Student: What surface does this nanobody cover on its target, an RHS repeat protein from a Deltaproteobacteria bacterium?

Target: MEETGLEVLLEELEMRYEYDATGRIAGTRNGGILPRFVLGRSREGCLWRFRVDLPAESLKAISRLAGREKGFPIETVGSPRPPERLVMIERLLSQNGVAARARREDVTRGGVSVAELWIID

Starting nanobody: QVQLQESGGGLVQAGGSLRLSCAVSGSIFIINAMDWYRQAPGKQRELVASLFGDESIAYADSVKGRFTITRDNAKNTVYLQMNSLKPEDTAVYYCHARTFKGSSSRTRERYWGQGTQVTVSS

Backbone model:
């Protein structure tokens, strides 16, 4: 039996990042840049993670936006459409003068795209 | 060792509510995540809800707005409140726990409960 895309997202985020006791991104396992925010999207739903140092007011606003994002059918349409609320999330994260621009990565299993990550460094 | 025991399943009419509990026992000092899965007959097991760390929560779209996962650390218990139940929610529901040692995913431990049946009649 194959894992669902949402299950794959859980595994992927846990393989990529180290977390503190509150579930916030505190490190990376491969030495890359520590993202401020990551949104995973699969056919079955979405999940997201925050960097440890984000202001509490930003977390509440961004969680409300991210929580409205729906899953999408992977491989049923051509180019994937960005999450509807991503631009607003980028704006909220940009308020400290550091530009927030999401980049997309496929998440594949067995050569098949099963989910995606939208990462804001 | 960690053991998980689900309870609270049963038969309920559509539109009704149930609360599932997952009691956690044994050596529980480093459980990082608690999840609920479900599996209907002849179908693939699916993630329903996940509580990670303190307040990082995910839900499958099929249950969002109807189900709520919570944790009571004093009782070492995780709950799944299920409202507005539909016949398609009929399944065996499983509690699942994950722990992490260090920075390596290879030292990760996973624990499953035995499952509790939820049946939603029309």
């Amino acid at each position: 039996m194959e894992e669902t895309g949402l299950e794959v997202l859980l595994e992927e985020l846990e393989m990529r990042y180290e977390y503190d006791a509150t579930g916030r991104i505190a490190g990376t396992r491969n030495g890359g840049i520590l993202p401020r925010f990551v949104l995973g999207r699969s056919r079955e739903g979405c999940l997201w993670r925050f960097r440890v140092d984000l202001p509490a007011e930003s977390l509440k606003a961004i969680s409300r936006l991210a929580g409205r994002e729906k899953g999408f059918p992977i491989e049923t349409v051509g180019s994937p459409r960005p999450p509807e609320r991503l631009v607003m999330i980028e704006r909220l994260l940009s308020q400290n003068g550091v530009a927030a621009r999401a980049r997309r990565e496929d998440v594949t299993r067995g050569g098949v795209s099963v989910a995606e990550l939208w990462i804001i460094d | 060792q960690v053991q998980l025991q689900e309870s609270g399943g049963g038969l309920v009419q559509a539109g009704g509510s149930l609360r599932l509990s997952c009691a956690v026992s044994g050596s529980i000092f480093i459980i990082n995540a608690m999840d609920w899965y479900r599996q209907a007959p002849g179908k693939q097991r699916e993630l329903v809800a996940s509580l990670f760390g303190d307040e990082s929560i995910a839900y499958a779209d099929s249950v969002k707005g109807r189900f709520t996962i919570t944790r009571d650390n004093a009782k070492n218990t995780v709950y799944l409140q299920m409202n507005s139940l539909k016949p398609e929610d009929t399944a065996v529901y499983y509690c699942h726990a994950r722990t992490f040692k260090g920075s390596s995913s290879r030292t990760r431990e996973r624990y499953w409960g035995q499952g509790t049946q939820v049946t939603v009649s029309s």

Tutor: It covers an acidic helix and the neighboring strands and loops. All structures and binding outcomes here are computed, not measured. Numbering each chain sequentially, the binder's framework meets target L6, E7 and L10, its CDR2 loop lies near target G23, and its CDR3 loop reaches target E14.

Student: What do the binder mutations A33→S, G53→R, F100→M and R108→E do?

Tutor: Originally, A33 has no stable contact, G53 grazes the target's A21–G23 turn, and F100 rests against target E14, with which R108 forms a salt bridge. The set is predicted to destabilize the complex greatly. No reliable pose emerges, though E108 may repel target E14.

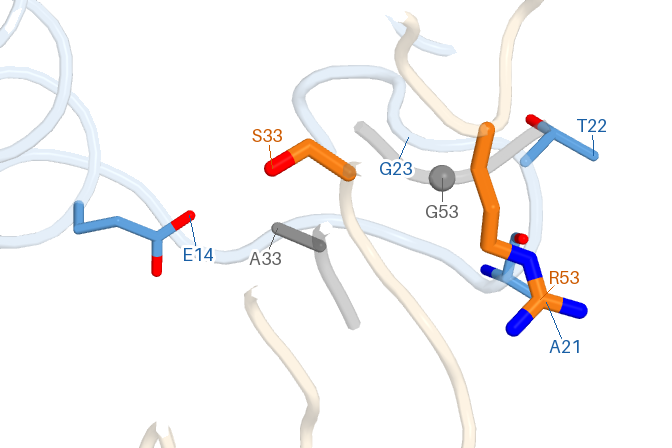
Binder G53→R and A33→S near target E14 and A21–G23, with old side chains gray, new ones orange and target residues blue. Only one of the repeated predictions is pictured each time, with dashes for its possible hydrogen bonds; the description keeps to bonds found in a majority of the models.

Student: And S56→T, F100→L, S103→T and R108→L?

Tutor: Besides the two E14 partners, this replaces S56, which brushes target G23 and R49, and S103, which brushes target E18 and R29. It is far inferior to the start by the score. Binder L100 loses contact, and L108 touches target E14 but cannot pair with its charge, a plausible cost.

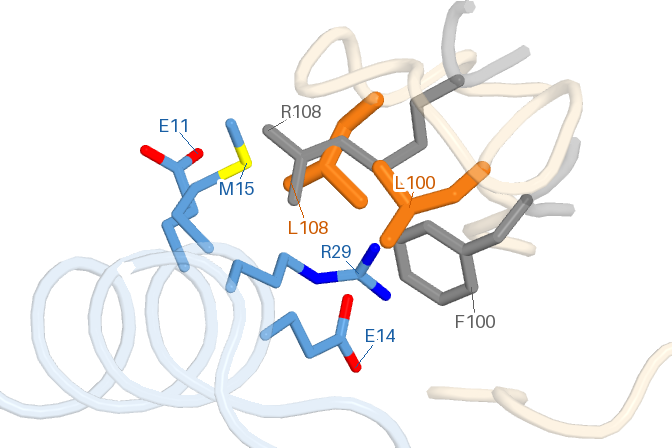
Binder R108→L and F100→L with target E11, E14, M15 and R29.

Student: What if F100→L and R108→L come with T99→V and S105→P?

Tutor: The same E14 partners change, while T99 has no regular partner and S105 only skims target R29. Strong destabilization is predicted. The binder cannot be placed confidently; the missing salt bridge is again a suspect.

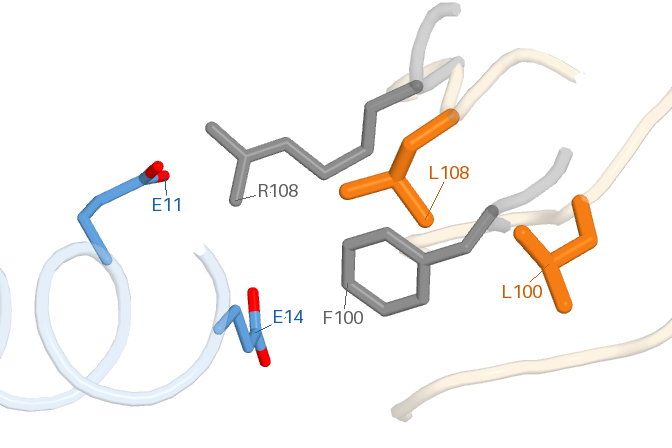
Binder R108→L and F100→L, overlaid on the earlier pose, with target E11 and E14.

Student: How about G53→Q, E55→R, G102→K and R108→E?

Tutor: G53 and E55 lightly touch the target's turn, G102 has no lasting contact, and R108 pairs with target E14. By the score, this round is far inferior. With four mutations and no dependable pose, none can be singled out.

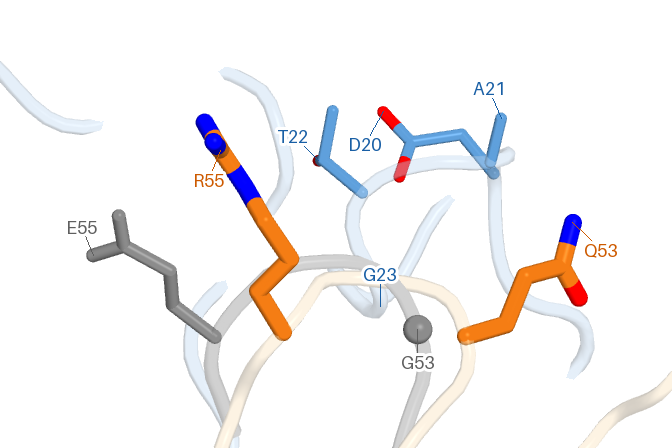
Binder G53→Q and E55→R, overlaid on the earlier pose, with target D20–G23.

Student: What does S50→K do alone?

Tutor: S50, in CDR2, sits against target L10. Lysine is predicted to destabilize the complex severely. Its pose is uncertain, but a long, charged side chain probably fits poorly beside that leucine.

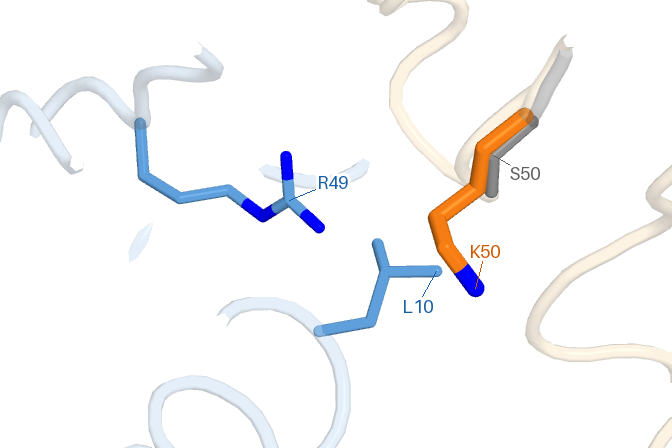
Binder S50→K, overlaid on the earlier pose, with target L10 and R49.

Student: And I57→V?

Tutor: I57, also in CDR2, just reaches target W48. The variant is far inferior by the score. Valine keeps the same faint touch, so the contacts do not explain this.

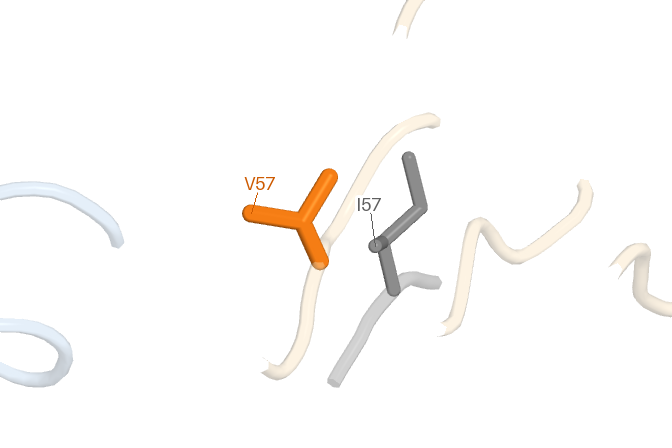
Binder I57→V, with no target residue close enough to draw.

Student: What happens with F52→V?

Tutor: This CDR2 ring lies against target E14, Y19, G23 and R49. Valine is predicted to destabilize the complex. It keeps only G23, and the binder shifts, gaining backbone hydrogen bonds with target W48 but losing one with T22 and a salt bridge to E7. Valine may leave space unfilled without offering a polar bond in return.

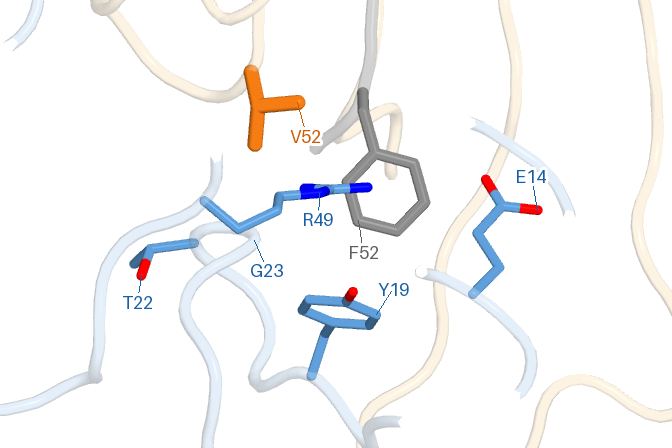
Binder F52→V with target E14, Y19, G23 and R49.

Student: And F52→L, F100→D, S103→F and S105→I together?

Tutor: F52 has those four partners, F100 meets target E14, and both serines graze target R29. The score rates this far inferior. Binder L52 retains target Y19 and G23, D100 and F103 engage target R29, and I105 reaches target E11. These gains apparently cannot offset less packing on target E14 and the loss of binder R45's salt bridge to target E7.

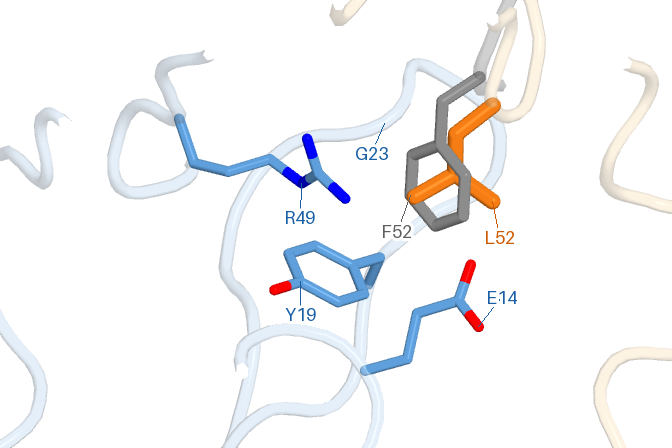
Binder F52→L with target E14, Y19, G23 and R49.

Student: What about F52→N?

Tutor: It replaces the same ring with its four partners. This mutation is predicted to stabilize the complex, and is carried forward in the best design so far. N52 hydrogen-bonds to the target's G23 backbone, while binder N32, D54 and A58 gain contacts with target A21, R24 and W48, respectively. Since valine is also small, the amide's bonding probably matters more than size.

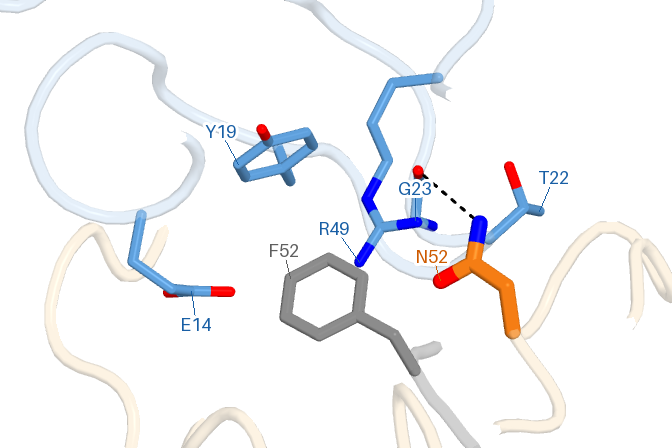
Binder F52→N with target E14, Y19, G23 and R49.

Student: From there, what do N52→F, T99→V, F100→A and R108→L do?

Tutor: N52 holds target G23, T99 lacks a steady partner, and F100 and R108 lean on target Y19, with R108 also bridging to E14. The result is far inferior by the score. F52 meets only target R49, A100 loses contact and L108 scarcely reaches target E14, suggesting that two anchors weaken together.

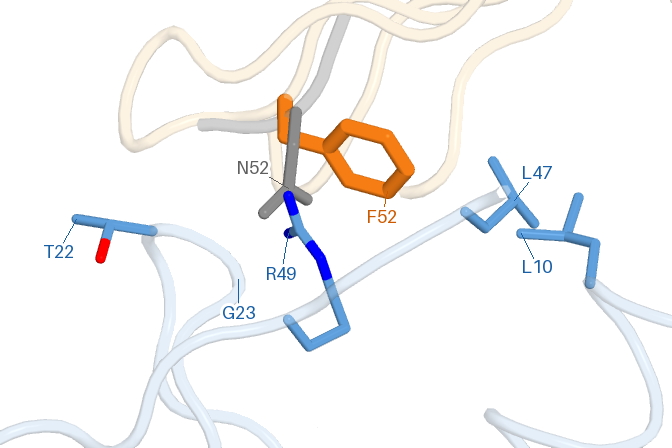
Binder N52→F with target L10, T22, G23 and R49.

Student: And G53→D, D54→G, S56→I and Y59→R, all in CDR2?

Tutor: G53 and D54 bond to the target's T22 backbone, D54 also touches target R24 and L59, S56 rests on target W48, and Y59 skims target L6. A large destabilization is predicted. New backbone bonds form with target C46, W48 and S63, but both bonds to T22 vanish, perhaps the greater cost.

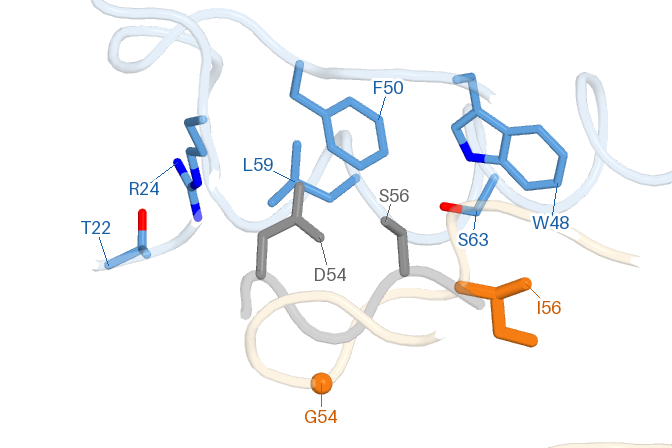
Binder S56→I and D54→G with target T22, R24, W48 and S63.

Student: What does D35→R do?

Tutor: D35, in CDR1, has no consistent target contact. Arginine is far inferior by the score and yields no trustworthy pose. Lost contacts cannot explain that; its bulk or reversed charge might disturb neighboring binder residues.

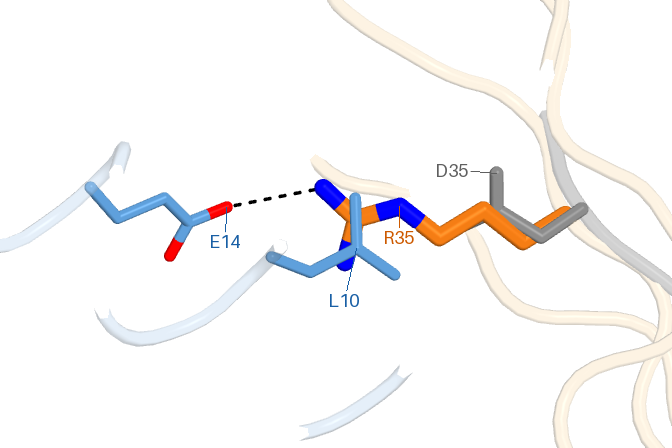
Binder D35→R with target L10 and E14.

Student: How do N52→L, D54→Q, S56→P and R98→L fare?

Tutor: The first three positions hold target G23, T22 and W48, while R98 touches target L10 and pairs with E14. The set is predicted to destabilize the complex sharply. The pose is unresolved, but leucine can supply neither the side-chain hydrogen bond nor the salt bridge, which may contribute.

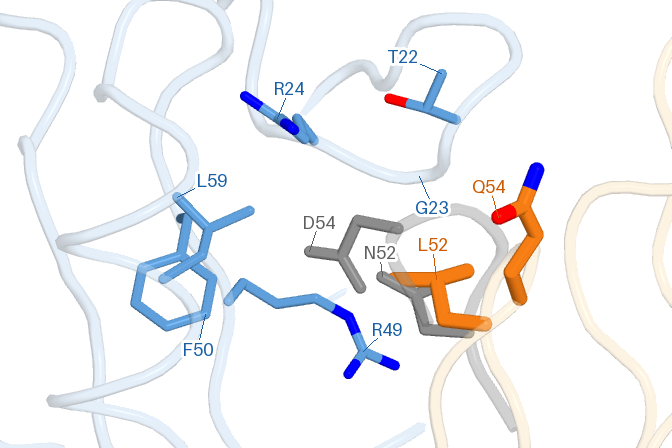
Binder N52→L and D54→Q, overlaid on the earlier pose, with target T22, G23, R24 and R49.

Student: And N52→H, D54→Y, R106→E and R108→W?

Tutor: N52 and D54 bond to the target's turn, R106 has no stable partner, and R108 pairs with target E14. By the score, it is far inferior. The binder moves, with H52 hydrogen-bonding to target E14, W108 lying against it and Y54 keeping target T22. The rings seem poor substitutes for the earlier polar contacts.

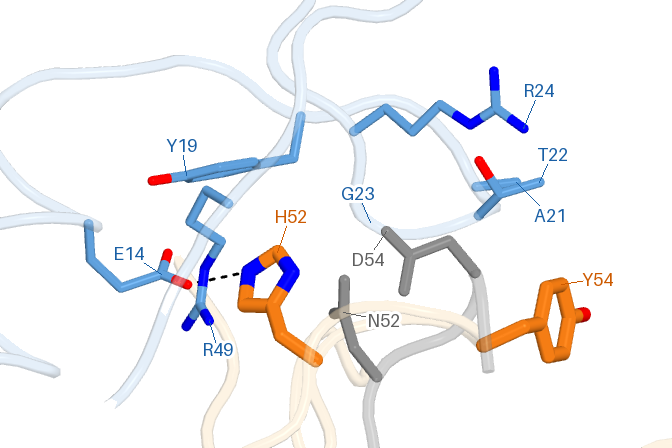
Binder N52→H and D54→Y with target E14, Y19, T22, G23 and R49.

Student: What about just G53→S?

Tutor: G53 shares a backbone hydrogen bond with target T22. Serine is predicted to destabilize the complex greatly, leaving no convincing pose. The loop may need glycine's tight fit or unusual backbone angles.

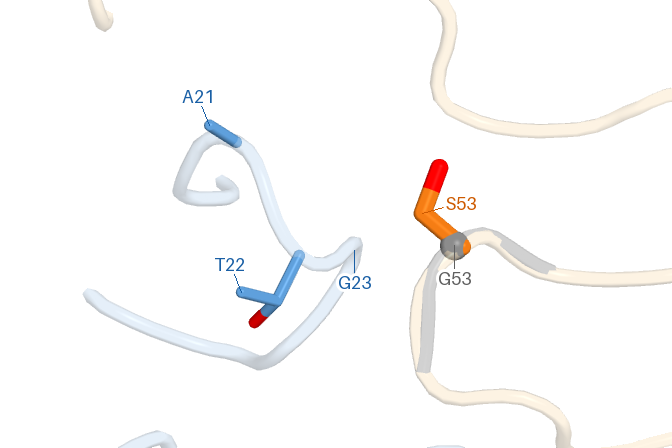
Binder G53→S with target A21, T22 and G23.

Student: What comes of E55→D, S56→N, G102→D and S105→D?

Tutor: Of these, only S56 has a steady contact, with target W48. The variant is superior by the score and becomes the best design so far. N56 hydrogen-bonds to the W48 backbone and D55 gains a backbone hydrogen bond with target S63, although D54 releases target T22 and R24. D102 and D105 make no lasting contact, so the CDR2 pair is the likelier cause, though no mutation is isolated.

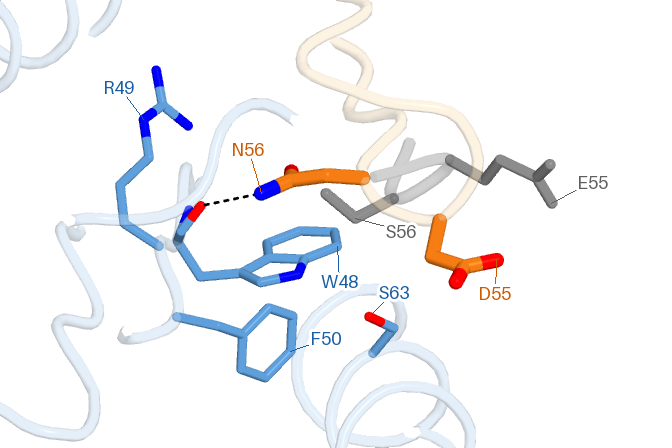
Binder S56→N and E55→D with target W48, R49, F50 and S63.

Student: And R108→I on that design?

Tutor: R108 bridges to target E14 and rests on Y19, though near the target's positive R49. Isoleucine is predicted to destabilize the complex severely. No firm pose remains, but this lone mutation suggests that arginine's charge and reach outweigh any repulsion.

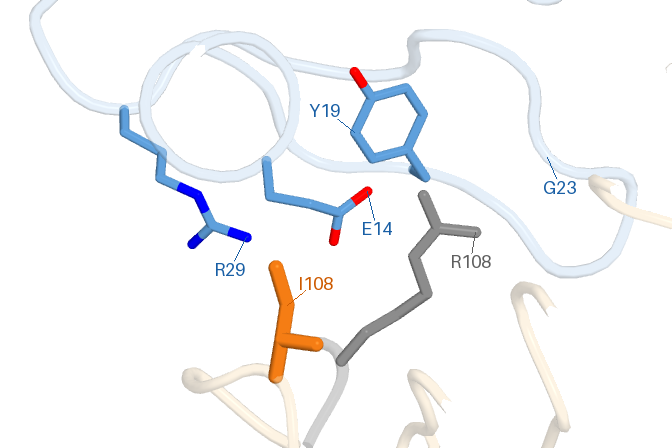
Binder R108→I, overlaid on the earlier pose, with target E14, Y19, G23 and R29.

Student: Which design is best overall?

Tutor: The one carrying F52→N, E55→D, S56→N, G102→D and S105→D, far superior to the start by the score: QVQLQESGGGLVQAGGSLRLSCAVSGSIFIINAMDWYRQAPGKQRELVASLNGDDNIAYADSVKGRFTITRDNAKNTVYLQMNSLKPEDTAVYYCHARTFKDSSDRTRERYWGQGTQVTVSS

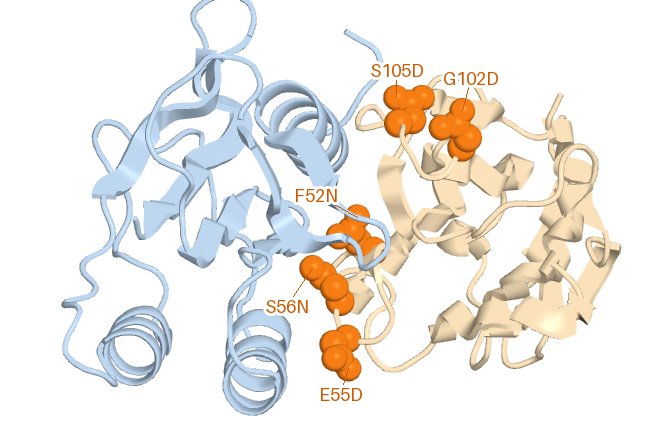
The final complex, target pale blue and binder pale orange, with side chains that differ from the start as orange spheres.

Student: So what does this target want from a binder?

Tutor: The predictions favor arginines along its acidic helix: binder R98 and R108 at target E14, R45 at target E7, and R110 at target E11. Hydrophobic packing supports them, with binder L47 on target L6 and L10, and F100 on target Y19. In CDR2, they favor small polar side chains that bond to the target's backbone, with N52 at target G23 and N56 at target W48.

They also favor keeping binder D35, S50, G53 and I57. They disfavor hydrophobic or acidic replacements at binder position 108, hydrophobic residues at 52, and long positive side chains at 35 or 50.